The starting design was an 81-residue helical minibinder with no well-defined position on its target, a DUF2653 family protein from Bacillales. Every structure and outcome described here was computed, and none was measured.

Target: MAIICEDDIINAICLSQAYHNNVALEQVEVELGYDEEQYSAEVFLPGKSIMLDAGDMVGALRMWVKEQMHMDPFASRIQLQFNENDGIYATVES

Starting binder: NSKSGFLESYEKMSISEVISDILKAIKAIIKDIEEIKKSGKEEPTKEEIENVLGLINYLEFFIEVLKEKIEKKFEEEEGEQ

Structure prediction before any mutation:
Amino acid sequence: MAIICEDDIINAICLSQAYHNNVALEQVEVELGYDEEQYSAEVFLPGKSIMLDAGDMVGALRMWVKEQMHMDPFASRIQLQFNENDGIYATVES
Amino acid sequence: NSKSGFLESYEKMSISEVISDILKAIKAIIKDIEEIKKSGKEEPTKEEIENVLGLINYLEFFIEVLKEKIEKKFEEEEGEQ
Repeated sequence: MAIICEDDIINAICLSQAYHNNVALEQVEVELGYDEEQYSAEVFLPGKSIMLDAGDMVGALRMWVKEQMHMDPFASRIQLQFNENDGIYATVES
Repeated sequence: NSKSGFLESYEKMSISEVISDILKAIKAIIKDIEEIKKSGKEEPTKEEIENVLGLINYLEFFIEVLKEKIEKKFEEEEGEQ
């Protein structure tokens, strides 16, 4: 089992969104949210913002798993988690 | 830009490699759906939904990568004339 910390979840989403929207990485800002039912990410881009749901977030994390953790992005089970000490994080199992 | 290696990896993928990953994503989605169906429950769990959606979004990402690479290839061929 591997862990993706909150900062790296943010980084994964920034990278995915910079590529998807064809903007520079430094032009992307991300805020994570959890309301005890749903995970979300607000993405701030030049001239607009968008909201991602948990599925979008896990999609970005599969890219991170492949590229940064060198794990199988297709077979890995990725789960978003929350606790008061660590905030939002993810677990990765193959 | 500390994340440049991440973006560079996708830019270096060949069209064939992108197609291969698209097919792997589709197979993973089918496998997950079949496992949910085999479990016999009426509703998938929140975790199962999130994982399938994550695979779908990952597939969508590679479809966009493929589209961009094909468009770039046609632009290069036209520019040579």

Each variant was compared with the incumbent, the best design up to that point. All mutations are in the binder.

L7M+E64L put methionine in the first helix and removed a charge from the third. Neither original residue had a known partner. The pair was predicted to be harmless but no help, and the binder's position stayed uncertain.

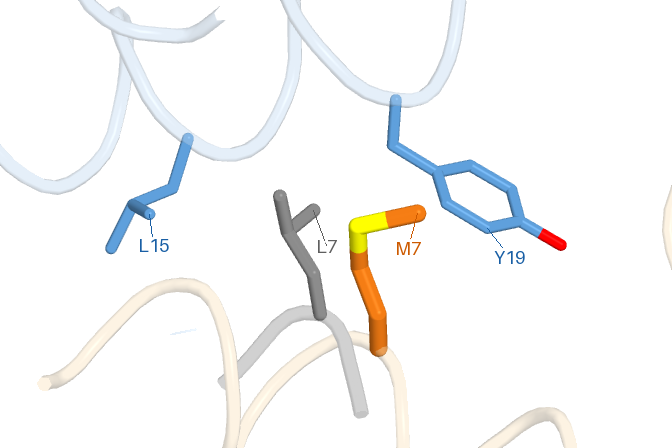
L7M near target L15 and Y19, with the old side chain in gray, the new one in orange and target residues in blue. These views use one predicted model apiece and draw its polar contacts as dashes; a bond that most other predictions lack is treated as absent in the text.

L7M+L53P replaced two leucines without assigned contacts, in the first and third helices. The variant was a poorer predicted binder and still had no settled pose. Proline lacks the backbone NH that a helix needs, which made it the likelier culprit.

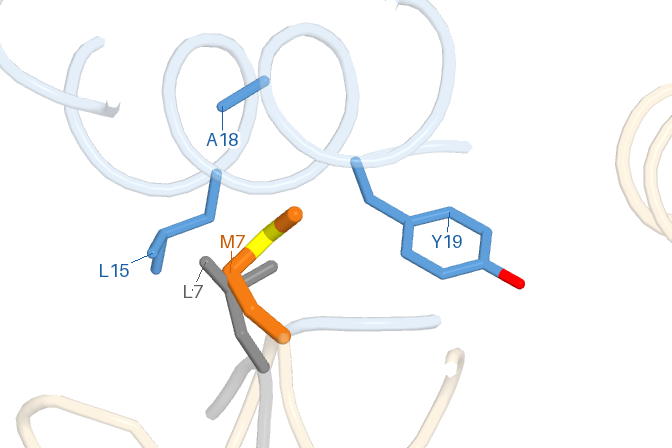
L7M with target L15, A18 and Y19.

N1D+E50R added a negative charge at the N-terminus and reversed one in the third helix, both at sites with no established contacts. The modelled interaction was about as strong as before. Neither new charge found a dependable partner.

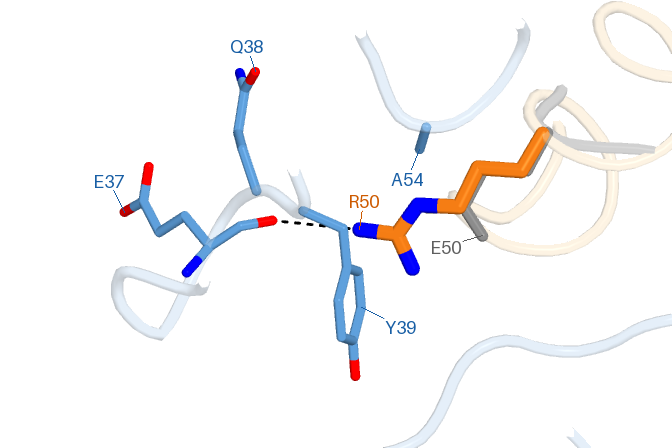
E50R beside target E37, Q38, Y39 and A54.

E47A trimmed a third-helix glutamate whose partners were unknown. By the model, binding became neither more nor less likely. The alanine only grazed target Q79, and the starting design remained the incumbent.

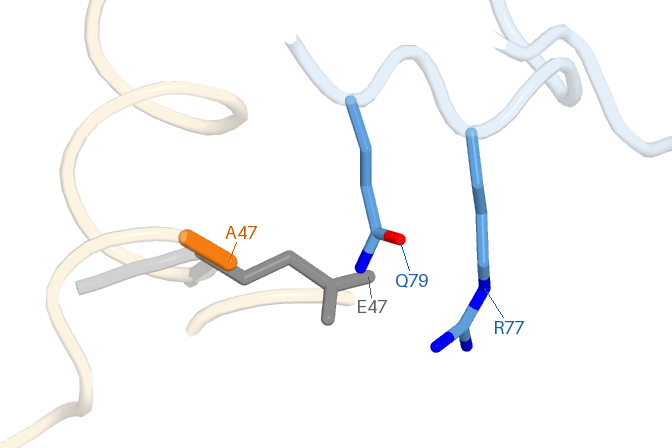
E47A near target R77 and Q79.

N1W+L7Y introduced aromatic rings at the N-terminus and in the first helix, where the old residues had no defined contacts. Predicted binding was essentially unchanged, and the rings did not fix the binder in place.

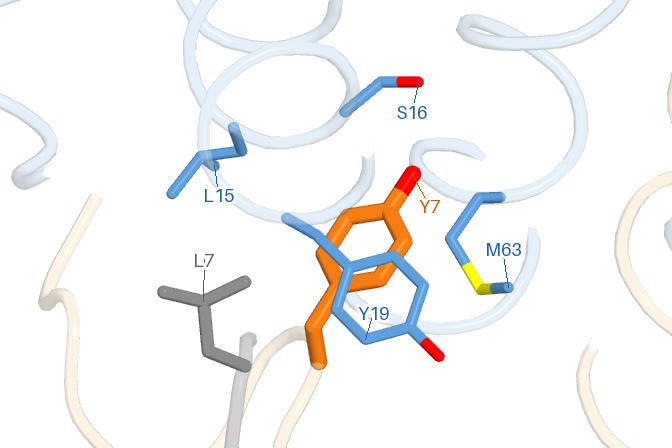
L7Y among target L15, S16, Y19 and M63.

L7F+V65L enlarged two hydrophobic residues, in the first and third helices, neither with a known partner. This variant was more likely to bind, by the model, and became the incumbent. It had a defined pose, with binder F7 against target L15 and Y19 and binder L65 just brushing that tyrosine. A phenyl ring plausibly suited this hydrophobic patch, although the two mutations were not tested apart.

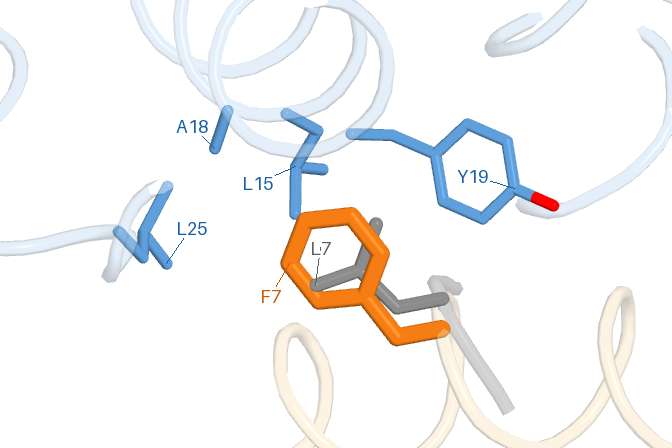
L7F with target L15, A18, Y19 and L25.

E50D+N51Y altered neighbours in the third helix. Binder E50 had rested on target A54, while binder N51 had hydrogen-bonded to target R62 and the backbone of target I78. The modelled interaction got much weaker, and the pose became uncertain. Tyrosine probably could not reproduce the small amide's bonds, and aspartate, a poor helix former, may have added to the cost.

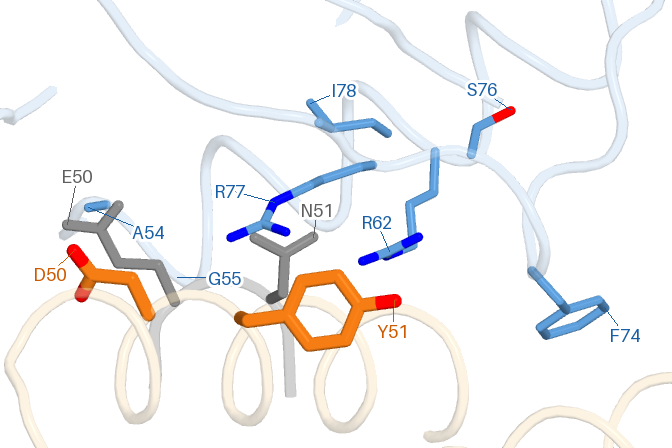
N51Y and E50D facing target A54, R62, R77 and I78.

F7T+Y58H changed two aromatic residues. Binder F7 had covered target L15 and Y19, and binder Y58, in the third helix, had lain against target R62, M63, P73 and F74. The pair was predicted to be very harmful. No reliable pose remained, perhaps because both smaller, more polar replacements offered less hydrophobic surface.

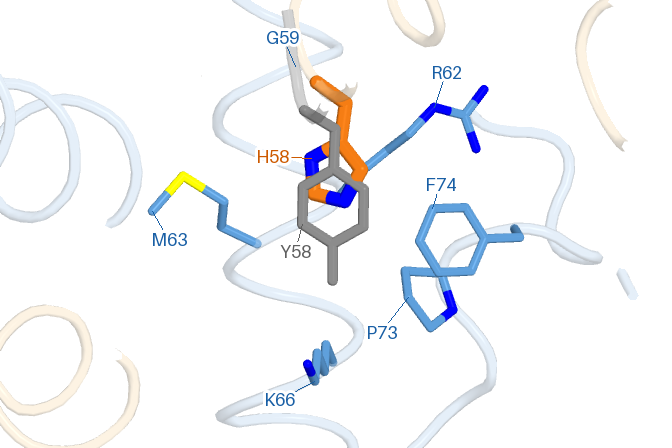
Y58H amid target R62, M63, P73 and F74.

K24W+L53Y placed large rings in the second and third helices. Binder K24 had leaned on target F74, and binder L53 had only skimmed target G55. The result was a far poorer predicted binder with no clear placement. Either ring may have crowded the interface, but the contacts did not settle the cause.

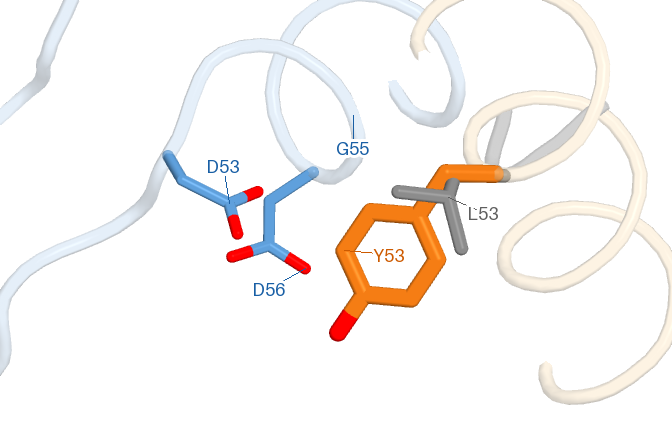
L53Y near target D53, G55 and D56.

S9A+Y58W replaced the first-helix serine that hydrogen-bonded to target E67 and the tyrosine nestled among target R62, M63, P73 and F74. By the model, binding became far less likely. The binder lost its defined position. Alanine could not make the serine's side-chain bond, and tryptophan may have been too bulky for the tyrosine's site.

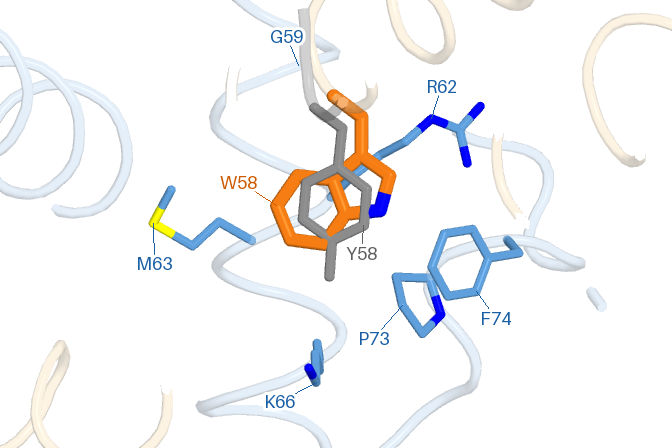
Y58W with target R62, M63, P73 and F74.

K24R+Y58Q kept the positive charge that lay against target F74 and substituted an amide for the ring touching target R62, M63, P73 and F74. The modelled interaction weakened sharply, leaving no trustworthy pose. Histidine, tryptophan and glutamine at binder position 58 had now all accompanied large losses. This suggested a close fit for tyrosine, though each came with a second mutation.

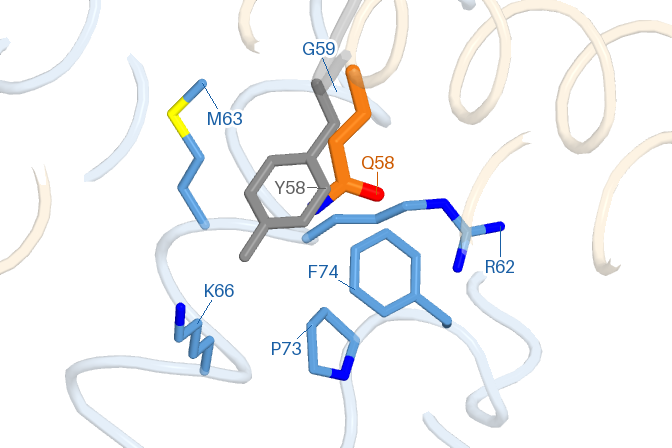
Y58Q surrounded by target R62, M63, P73 and F74.

D21E+E47A lengthened a second-helix aspartate that formed a salt bridge with target K66 and touched target F74, and shortened the glutamate resting on target Q79. Together they were predicted to be highly harmful, and the pose was lost. The longer acid may have fitted badly, or binder E47 may have mattered more now that there was an interface to support.

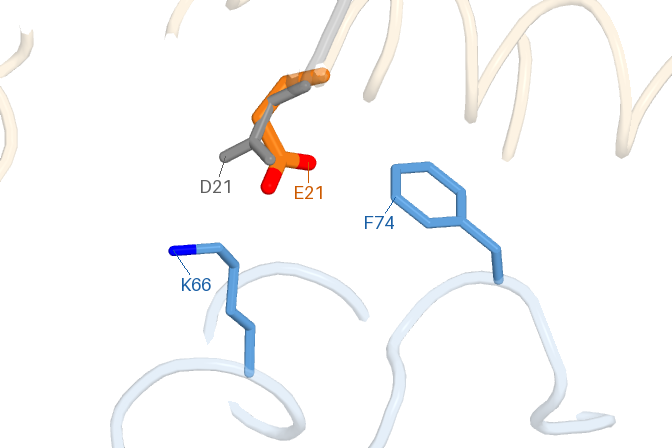
D21E beside target K66 and F74.

D21M alone removed the charge from that aspartate, the partner of target K66 and F74. The modelled interaction got stronger, and the mutation was kept. Methionine lay against both target residues, and a salt bridge appeared elsewhere, between binder D32 and target R77. The ring of target F74 and the hydrocarbon stem of target K66 apparently favored a nonpolar neighbour over an acid.

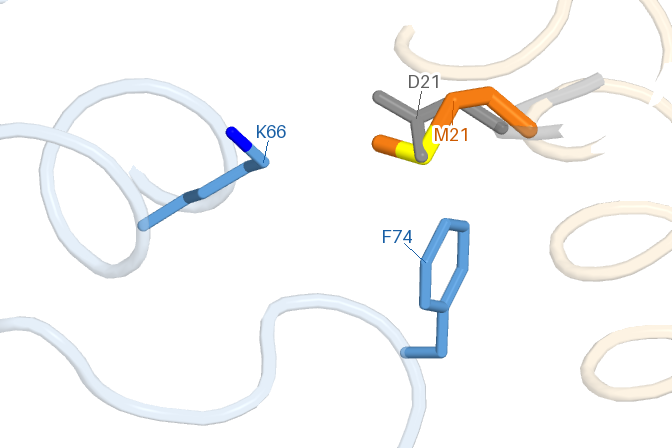
D21M next to target K66 and F74.

E47D+N57V changed two third-helix residues, the glutamate on target Q79 and an asparagine hydrogen-bonded to the backbone of target G55. This was a better predicted binder and took over as incumbent. Binder D47 still touched target Q79, while binder V57 sat against target D56 and G59. Glycine leaves a helix surface open, so a compact hydrophobic group may have fitted well there, but the credit belonged to the pair.

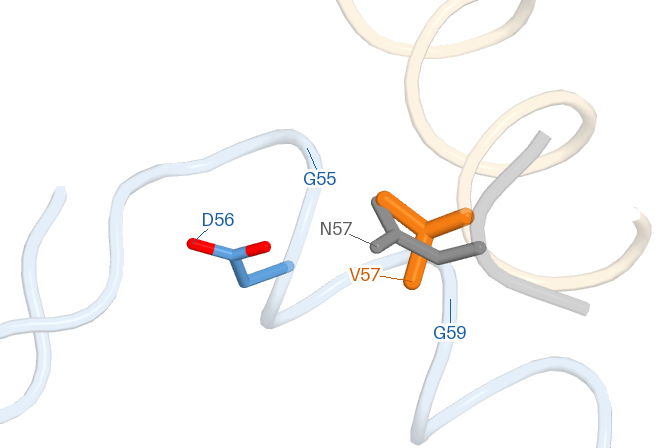
N57V with target G55, D56 and G59.

F7Y+E48D added a hydroxyl to the ring then touching target L15, Y19 and M63, and shortened a third-helix glutamate that hardly reached target R77. The model found the variant about as likely to bind, so the incumbent stayed. Binder Y7 kept the packing and hydrogen-bonded to the backbone of target L15 and S16, and binder D48 formed a salt bridge with target R77. The new bonds may only have repaid the cost of taking polar groups out of water.

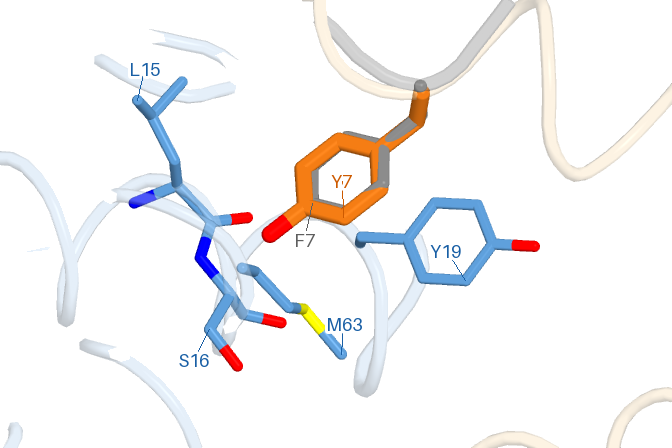
F7Y among target L15, S16, Y19 and M63.

S2N+E50V changed a loop serine with no lasting target contact and the glutamate lying on target A54. The pair was predicted to be helpful and was carried forward. Binder N2 also stayed clear of the target, whereas binder V50 covered target A54 and V58, and binder D47 lost its contact with target Q79. A nonpolar residue meeting two nonpolar partners was the likeliest source of the gain.

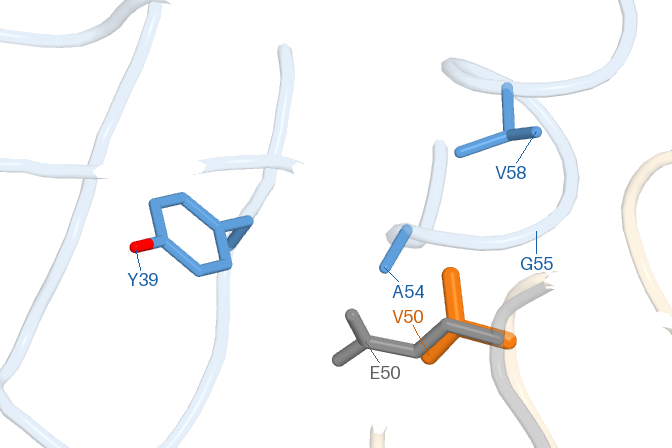
E50V near target Y39, A54, G55 and V58.

N51Q+G54S lengthened the amide bonded to target R62 and the backbone of target I78, and gave a side chain to a third-helix glycine in faint contact with target G55, V58, G59 and R62. Binding became more likely, by the model, making this the incumbent. Binder Q51 still bonded to both partners and also lay against target R77. Binder S54 met target G55 and V58 and hydrogen-bonded to target R62. Binder D47 gained a salt bridge with target R77 and returned to target Q79 with a hydrogen bond. Together the mutations seemed to fill a gap and extend the polar network.

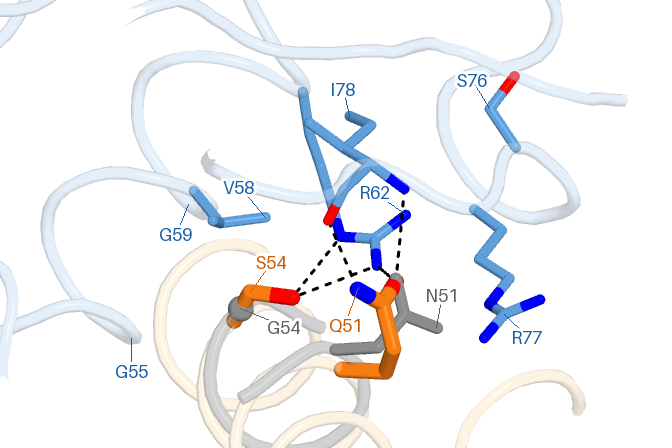
N51Q and G54S with target G55, V58, R62, R77 and I78.

Y10W+S54V replaced two hydroxyl-bearing residues. Binder Y10, in the first helix, had touched target M63, K66 and E67 and hydrogen-bonded to the last of these. Binder S54 had sat against target G55 and V58 and bonded to target R62. The variant was a much poorer predicted binder, without a dependable pose. Losing the hydroxyls and adding bulk could each have contributed.

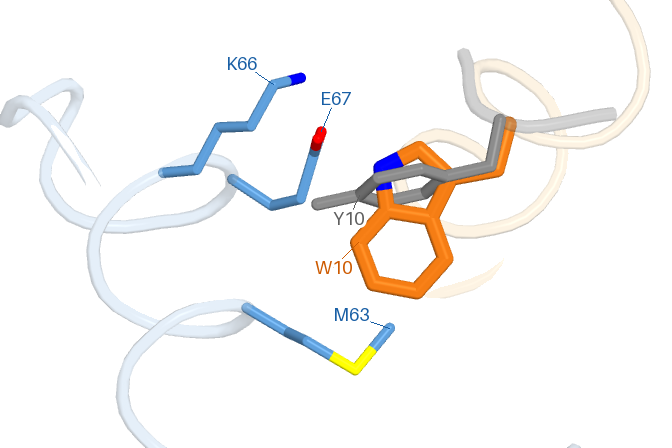
Y10W near target M63, K66 and E67, with the variant laid onto the earlier design's pose.

The best design overall carried S2N+L7F+D21M+E47D+E50V+N51Q+G54S+N57V+V65L. It was a far better predicted binder than the starting design, and its interface was modelled with confidence.

Final binder: NNKSGFFESYEKMSISEVISMILKAIKAIIKDIEEIKKSGKEEPTKDEIVQVLSLIVYLEFFIELLKEKIEKKFEEEEGEQ

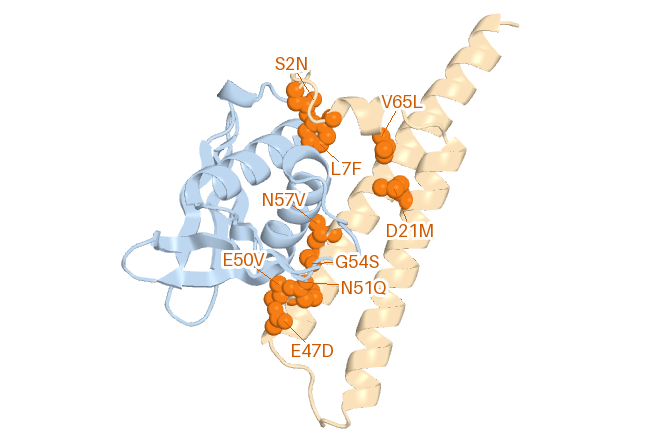
The whole final complex, with the target in pale blue, the binder in pale orange and side chains that differ from the start as orange spheres.

For this target, the predictions favored aromatic cover over the patch around target L15, Y19 and M63, supplied by binder F6, F7 and F61, with tyrosine apparently tolerated at position 7. Binder Y58 lay among target R62, M63, P73 and F74, while binder S9 and Y10 offered hydroxyls to target E67. Target F74 was covered by binder M21, K24, A25 and A28, and methionine in place of aspartate at position 21 was the only gain isolated to one mutation.

Along the binder's third helix, the predictions favored compact hydrophobic residues at 50 and 57, facing target A54, V58 and G59. Nearby they favored polar partners for target R62, R77, I78 and Q79: an acid at binder position 47, an amide at 51 and a small hydroxyl at 54.

Judging from paired mutations, the changes to avoid were replacing binder Y58 or Y10, shrinking binder F7, putting proline in the third helix, and adding large rings at binder positions 24, 51 or 53. Extra hydrogen bonds and salt bridges did not by themselves guarantee a better predicted binder.